# Designing a minibinder against a YafQ family toxin

The target is a type II toxin-antitoxin system YafQ family toxin from Alphaproteobacteria.

Target sequence: MRRLNATSRFRKDSARLERRGLSLEKMLRIVREIRLTGSPPVSTRPHILIGDWAGHLECHIAPDWLLIYQVDDNEVLLHRTGTHSDLFG

Starting binder sequence: MSEALRELVEIAEIYFVILPKERAFERIRRLVEEYLNAGLVSREDAEAILEYFERRYEEEEDE

Folding the sequences together gives this model.
Amino acid sequence: MRRLNATSRFRKDSARLERRGLSLEKMLRIVREIRLTGSPPVSTRPHILIGDWAGHLECHIAPDWLLIYQVDDNEVLLHRTGTHSDLFG
Amino acid sequence: MSEALRELVEIAEIYFVILPKERAFERIRRLVEEYLNAGLVSREDAEAILEYFERRYEEEEDE
């Protein structure tokens, strides 16, 4: 099972979403799957990001709830989470 | 280690990583109490987990 790390910004993002009433349980299940297998469920539609986030992946915890991360065989690194507006807006 | 105990530790570790430390500990305490009240883990194991995460929190604060 991969080591799990998060940026300081990710922890702030998570706290913000929890204050908005979003269930972190959905995110935990997806993060757990990435730790175990290296990929989130296909239904989250993971894909490569370009530009400033080149080398990072994005998946959808919910229709307007994104997770930006990196993963290799040894580690999952969580970078950002939030709505499209939170992250790009 | 029981399957329930392993699951609890795994979920608690994720909370510890994804939230600010004080908020993470509050969530971990609640999670551990839920498992204890449901009879999924022993009181000894519940106490050990809370001590483990409290120690880790204190160590990170000292650095």
């Amino acid at each position: 099972m991969r080591r799990l790390n998060a940026t300081s910004r990710f922890r702030k993002d998570s706290a913000r979403l929890e204050r908005r009433g979003l269930s972190l349980e959905k995110m935990l299940r997806i993060v757990r799957e990435i730790r175990l297998t290296g990929s989130p469920p296909v239904s989250t539609r993971p894909h490569i990001l370009i530009g400033d986030w080149a080398g990072h992946l994005e998946c959808h915890i919910a229709p307007d709830w994104l997770l930006i991360y990196q993963v290799d065989d040894n580690e999952v690194l969580l970078h950002r989470t939030g709505t499209h507006s939170d992250l790009f807006g | 280690m029981s399957e329930a105990l392993r699951e609890l530790v795994e979920i608690a570790e994720i909370y510890f990583v994804i939230l600010p430390k004080e908020r993470a500990f509050e969530r971990i305490r609640r999670l551990v109490e839920e498992y204890l009240n449901a009879g999924l883990v022993s009181r000894e194991d519940a106490e050990a987990i809370l001590e483990y995460f409290e120690r880790r929190y204190e160590e990170e604060e000292d650095e």

All structures and outcomes here are computed rather than measured, with each effect resting on a prediction of how well the two proteins fit together.

## 1. p.Ile11Leu + p.Glu34Lys

Is p.Ile11Leu + p.Glu34Lys predicted to outperform the starting binder? Yes, it is, and both replacements carry forward. In the binder's first helix, Ile11 touches target Leu28, while Leu11 also reaches target Arg29 and Arg32. In the second helix, Glu34 has no steady partner, but the oppositely charged Lys34 forms a salt bridge with target Glu25. Either replacement could account for the gain.

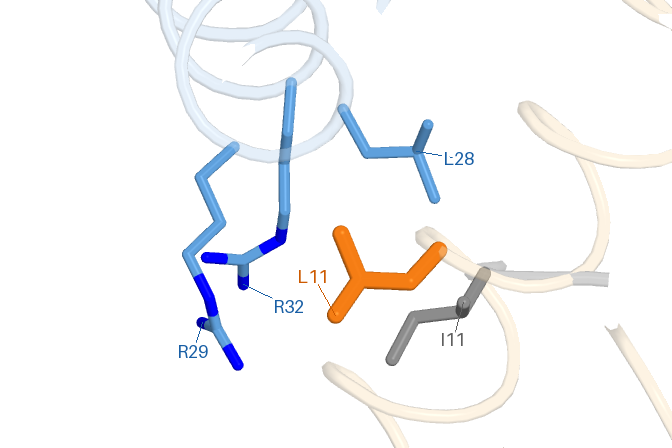
Close-up of p.Ile11Leu, with the old side chain gray, the new one orange, and target Leu28, Arg29 and Arg32 blue. These views use one predicted model apiece and draw its polar contacts as dashes; the text counts only contacts that most of the models share.

## 2. p.Leu19Gln

Does p.Leu19Gln tighten or loosen the modelled complex? It loosens it, so Leu19 stays. This binder loop residue lies against target Ser14, Glu18 and Leu24, whereas Gln19 offers only a hydrogen bond to that glutamate. New hydrogen bonds, here and elsewhere, apparently do not repay the loss of nonpolar packing.

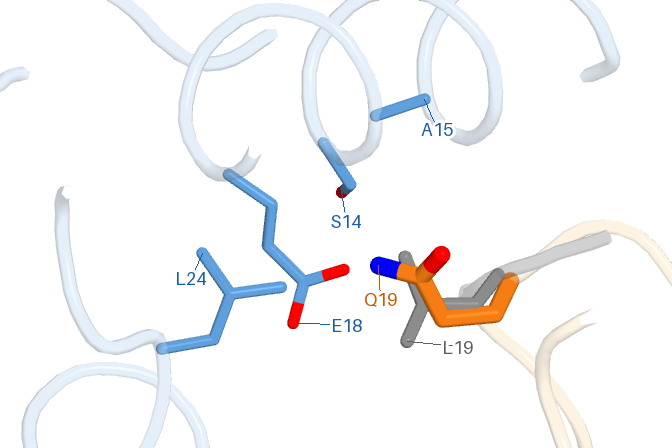
p.Leu19Gln beside target Ser14, Ala15, Glu18 and Leu24.

## 3. p.Leu11Met + p.Val17Met

Is binding expected to be better with p.Leu11Met + p.Val17Met? No, far worse, and neither is kept. Binder Val17, in the first helix, fits against target strand residues Leu4, Asn5 and Ala6. Of these, Met17 retains only Leu4, though its backbone hydrogen bond to target Arg11 survives. Binder Met11 also loses target Arg32. A short, branched side chain may suit the strand better, but the two effects cannot be separated.

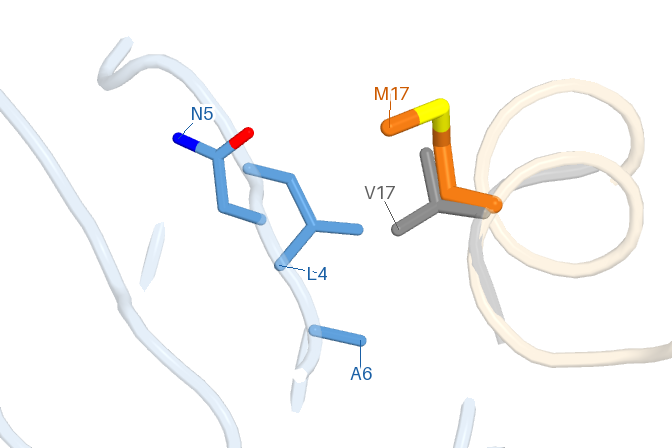
p.Val17Met beside target Leu4, Asn5 and Ala6.

## 4. p.Ile18Ser + p.Leu19Gln

Is p.Ile18Ser + p.Leu19Gln likely to gain or lose affinity? It is predicted to lose a great deal and is dropped. Binder Ile18, at the end of the first helix, touches target Phe10 and makes a backbone hydrogen bond to target Ser14. The altered binder cannot be placed reliably, so its contacts are unknown. Making both neighbours polar plausibly removes a hydrophobic anchor.

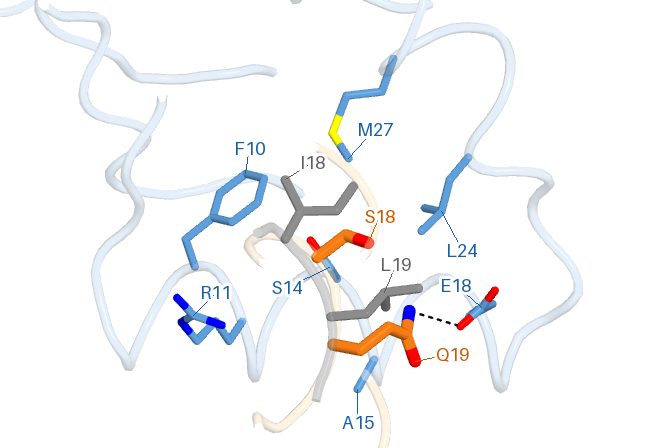
p.Ile18Ser + p.Leu19Gln with target residues including Phe10, Ser14, Glu18 and Leu24.

## 5. p.Ile18Val

Compared with the best design so far, does p.Ile18Val improve predicted binding? No, the two are on a par, and Ile18 stays. The smaller valine preserves the contact with target Phe10 and the backbone bond to target Ser14, and adds target Met27. The site seems to tolerate a smaller side chain that remains hydrophobic.

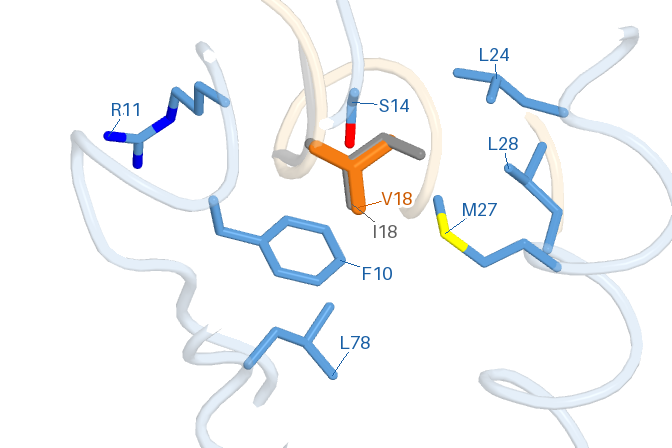
p.Ile18Val with target residues including Phe10, Ser14 and Met27.

## 6. p.Tyr15Phe + p.Leu19Phe

Is p.Tyr15Phe + p.Leu19Phe at least as good as the best design so far? Yes, it matches it in predicted binding, though it is not adopted. In the first helix, binder Tyr15 touches target Leu28, and Phe15 adds target Leu24. Binder Phe19 keeps leucine's partners and adds target Ala15. The salt bridge from binder Arg23 to target Glu18 disappears, perhaps offsetting the extra packing.

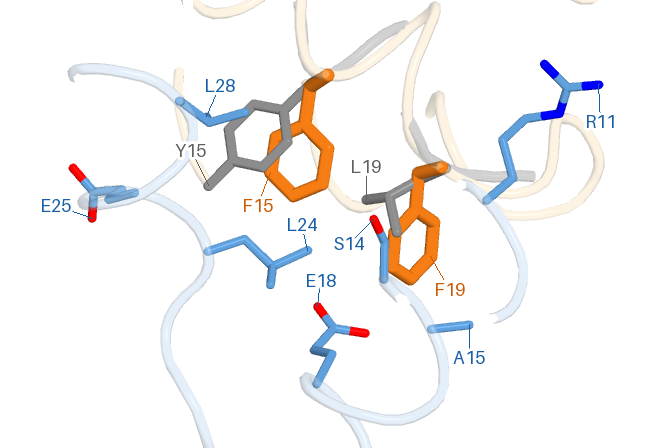
p.Tyr15Phe + p.Leu19Phe with target residues including Ala15, Glu18, Leu24 and Leu28.

## 7. p.Glu3Pro + p.Leu11Phe

Does p.Glu3Pro + p.Leu11Phe outperform the best design so far? No, predicted performance is level, and neither is kept. Binder position 3 has no steady target contact either way, and Phe11 meets target Leu28, Arg29 and Arg32 just as leucine does. The bridge from binder Lys34 to target Glu25 is lost, which suggests it is not essential.

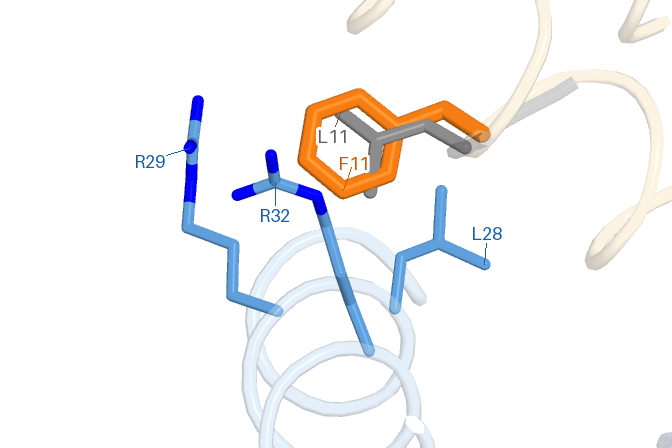
p.Leu11Phe beside target Leu28, Arg29 and Arg32.

## 8. p.Tyr15Ile + p.Leu19Arg

Is the modelled complex tighter or looser with p.Tyr15Ile + p.Leu19Arg? It is looser, and the pair is set aside. Binder Ile15 still touches target Leu28. Binder Arg19 trades leucine's packing for a salt bridge with target Glu18, while binder Arg23 loses its own bridge to that residue. As with glutamine, a polar link seems a poor substitute at position 19, although Ile15 may contribute.

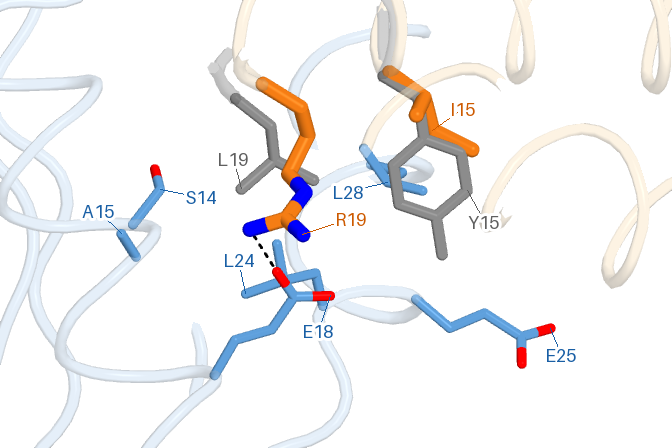
p.Tyr15Ile + p.Leu19Arg with target residues including Ser14, Glu18, Leu24 and Leu28.

## 9. p.Tyr15Trp

Is the binder predicted to bind better with p.Tyr15Trp? Yes, and this becomes the best design so far. Where tyrosine touches only target Leu28, tryptophan spans target Leu24, Glu25 and Leu28. Binder Arg27 also gains a salt bridge with target Glu25. The broader ring probably covers this target helix more fully, outweighing contacts lost by binder Glu7 and Leu11.

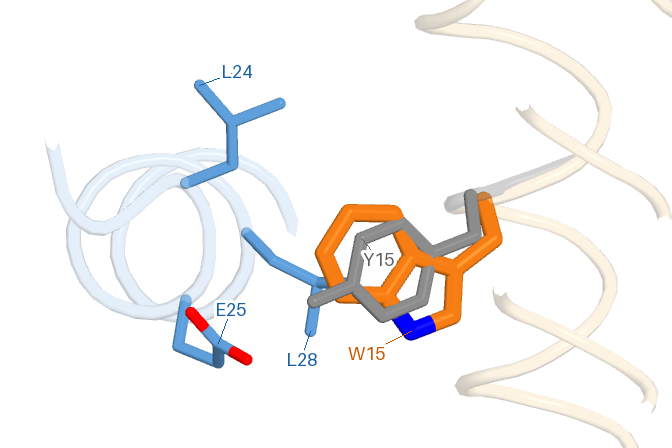
p.Tyr15Trp beside target Leu24, Glu25 and Leu28.

## 10. p.Leu8Ala + p.Trp15Tyr

Should we expect p.Leu8Ala + p.Trp15Tyr to gain or lose affinity? A loss is predicted, so neither is kept. Binder Tyr15 gives up target Leu24 and Glu25, and binder Arg27 loses its bridge to that glutamate. This mirrors the previous design and points to the smaller ring. Binder position 8 makes no steady target contact either way, though an indirect effect is possible.

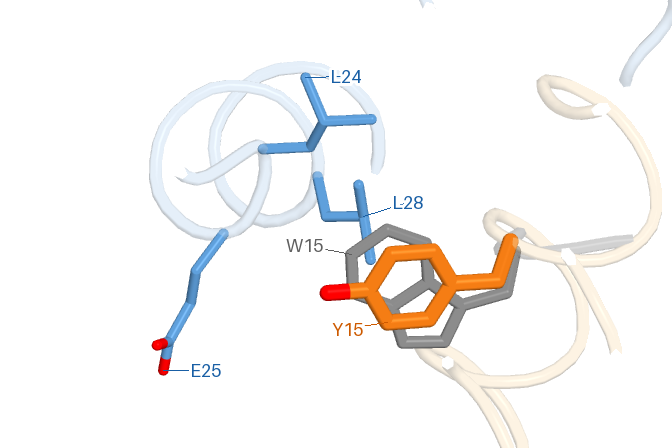
p.Trp15Tyr beside target Leu24, Glu25 and Leu28.

## 11. p.Leu19Phe + p.Pro20Gln

Does p.Leu19Phe + p.Pro20Gln improve on the best design so far? No, predicted binding declines, and the loop stays as it is. Binder Pro20 rests against target Arg11 and Ala15, but Gln20 only grazes the arginine. Binder Phe19 keeps leucine's contacts and adds target Glu18. Since phenylalanine is tolerated in design 6, the likelier cause is losing proline, whose rigid ring may shape the loop.

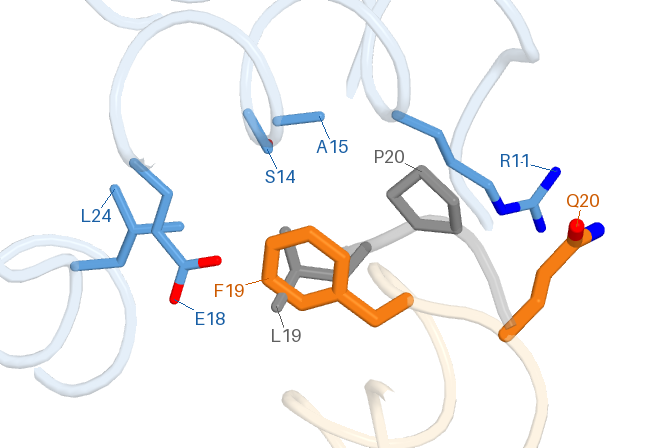
p.Leu19Phe + p.Pro20Gln beside target Arg11, Ser14, Ala15, Glu18 and Leu24.

## 12. p.Glu54Arg

Does p.Glu54Arg clear the bar set by the best design so far? It matches it in the prediction, but is not carried forward. Neither side chain at this position in the binder's third helix steadily contacts the target, which probably explains why reversing the charge matters little. Binder Val17 loses its backbone bond to target Arg11 without evident cost.

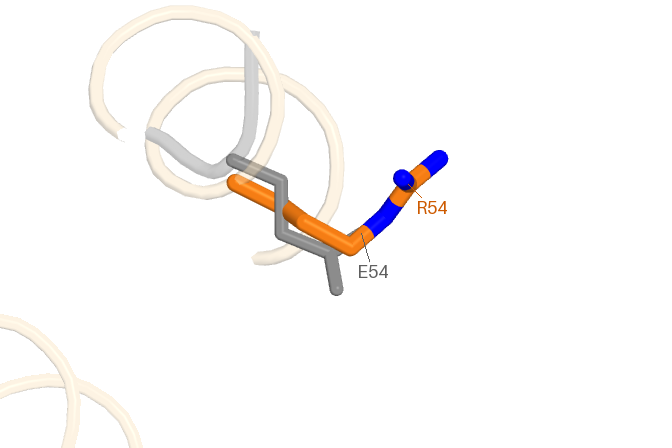
p.Glu54Arg, with no target residue near enough to draw.

## 13. p.Arg27Ala

Is it fair to say that p.Arg27Ala outperforms the best design so far? No, it is predicted to underperform, so Arg27 stays. From the binder's second helix, arginine forms salt bridges with target Glu18 and Glu25. Alanine reaches neither, and binder Trp15 also loses touch with target Glu25. A long, positive side chain appears well suited to this acidic pair.

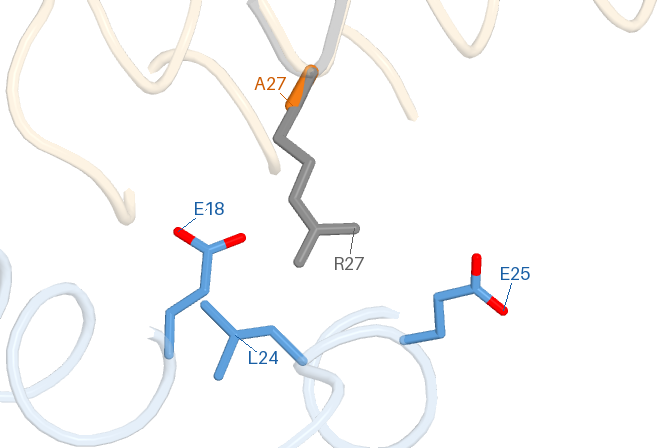
p.Arg27Ala beside target Glu18, Leu24 and Glu25.

## 14. p.Ile18Leu + p.Glu60Gln

Does p.Ile18Leu + p.Glu60Gln tighten or loosen the modelled complex? It tightens it, and both replacements carry forward. Binder Leu18 keeps isoleucine's contact with target Phe10 and backbone bond to target Ser14, while adding target Met27 and Leu28. Leucine branches farther from the backbone and may fill this hydrophobic site better. Binder position 60 has no steady target contact before or after, so Leu18 is the likelier contributor, though it is not tested alone.

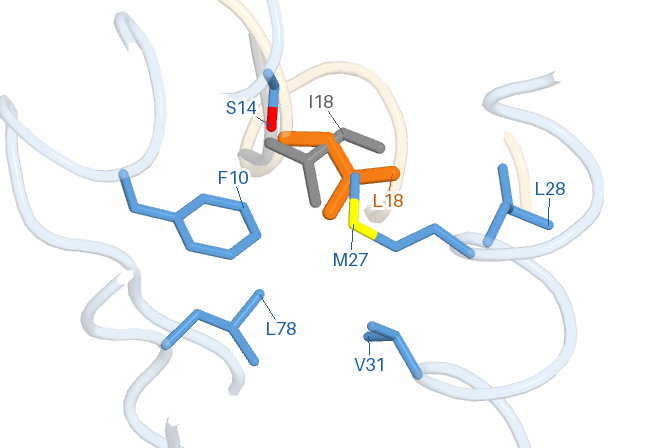
p.Ile18Leu with target residues including Phe10, Ser14, Met27 and Leu28.

## 15. p.Trp15Tyr + p.Ala38Asp

Is predicted binding better with p.Trp15Tyr + p.Ala38Asp? No, it is far worse, and both are discarded. Binder Tyr15 again keeps target Leu28 but loses target Leu24 and Glu25. Neither alanine nor aspartate at binder position 38 steadily touches the target, so the contacts do not fully explain the size of the drop. Aspartate is a poor helix former and might unsettle the second helix.

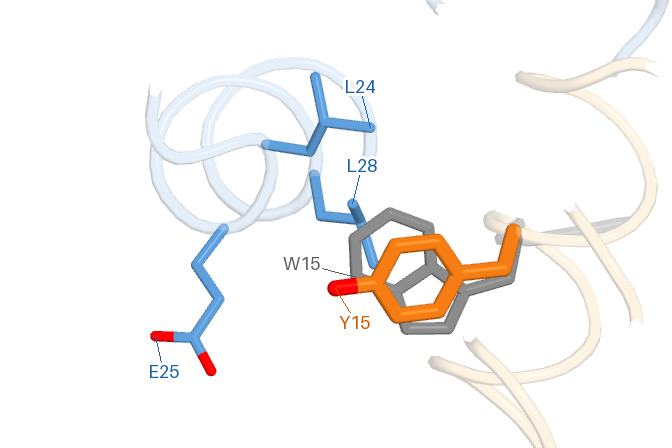
p.Trp15Tyr with target Leu24, Glu25 and Leu28.

## 16. p.Trp15Tyr + p.Leu18Ile

Does p.Trp15Tyr + p.Leu18Ile at least equal the best design so far? No, its predicted binding falls short, so Trp15 and Leu18 remain. Binder Tyr15 touches only target Leu28, and binder Ile18 only target Phe10. The bridge from binder Arg27 to target Glu25 also goes. Reduced coverage of the target's hydrophobic patch is a likely explanation.

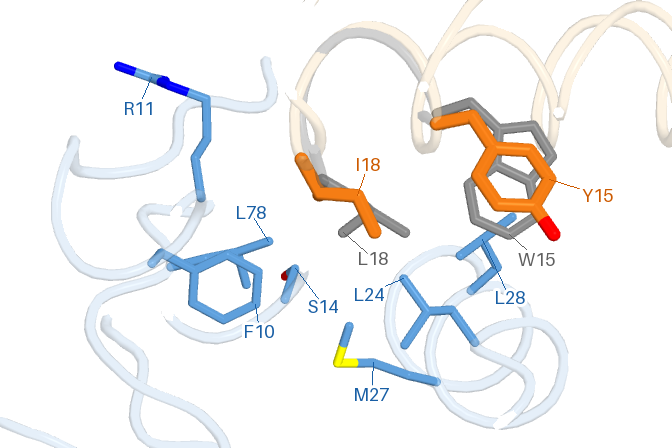
p.Trp15Tyr + p.Leu18Ile with target residues including Phe10, Leu24, Met27 and Leu28.

## What this target wants from a binder

The overall best is design 14, which carries p.Ile11Leu + p.Tyr15Trp + p.Ile18Leu + p.Glu34Lys + p.Glu60Gln. Its interface is modelled with confidence, and it is predicted to bind far better than the starting binder.

Final binder sequence: MSEALRELVELAEIWFVLLPKERAFERIRRLVEKYLNAGLVSREDAEAILEYFERRYEEQEDE

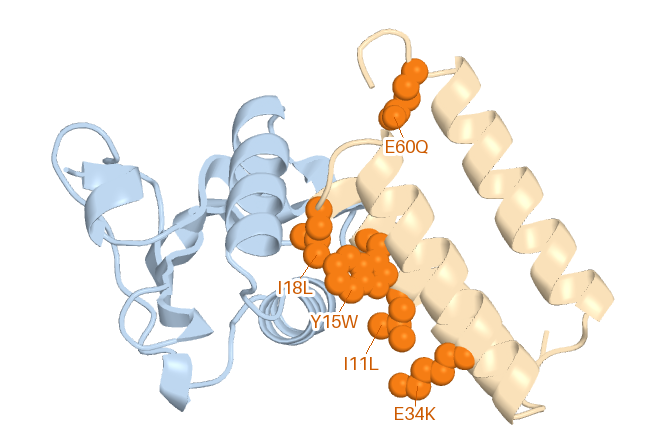
The whole final complex, with the target pale blue, the binder pale orange, and side chains that differ from the start as orange spheres.

The predictions favor a hydrophobic face along the binder's first helix and the loop after it. The clearest preference is for the broad ring of Trp15 across target Leu24, Glu25 and Leu28. Paired replacements also point to binder Leu18 against target Phe10, Met27 and Leu28, a compact binder Val17 against the target's strand, and Pro20 in the binder's loop. Binder positions 11 and 19 suit leucine and appear to tolerate phenylalanine. Binder Ile14, never varied, extends this face to target Leu4, Leu28 and Arg32.

Around that face, the predictions favor complementary charges, especially binder Arg27 between target Glu18 and Glu25. The final model also pairs binder Glu10, Arg23 and Glu63 with target Arg32, Glu18 and Arg11 respectively, though those binder positions are untested.

The predictions argue against shrinking binder Trp15, removing Arg27, or making positions 18 and 19 polar, even when position 19 gains a hydrogen bond or salt bridge in return. Binder Met17, Gln20 and Asp38 also deserve caution, although each appears only alongside another replacement.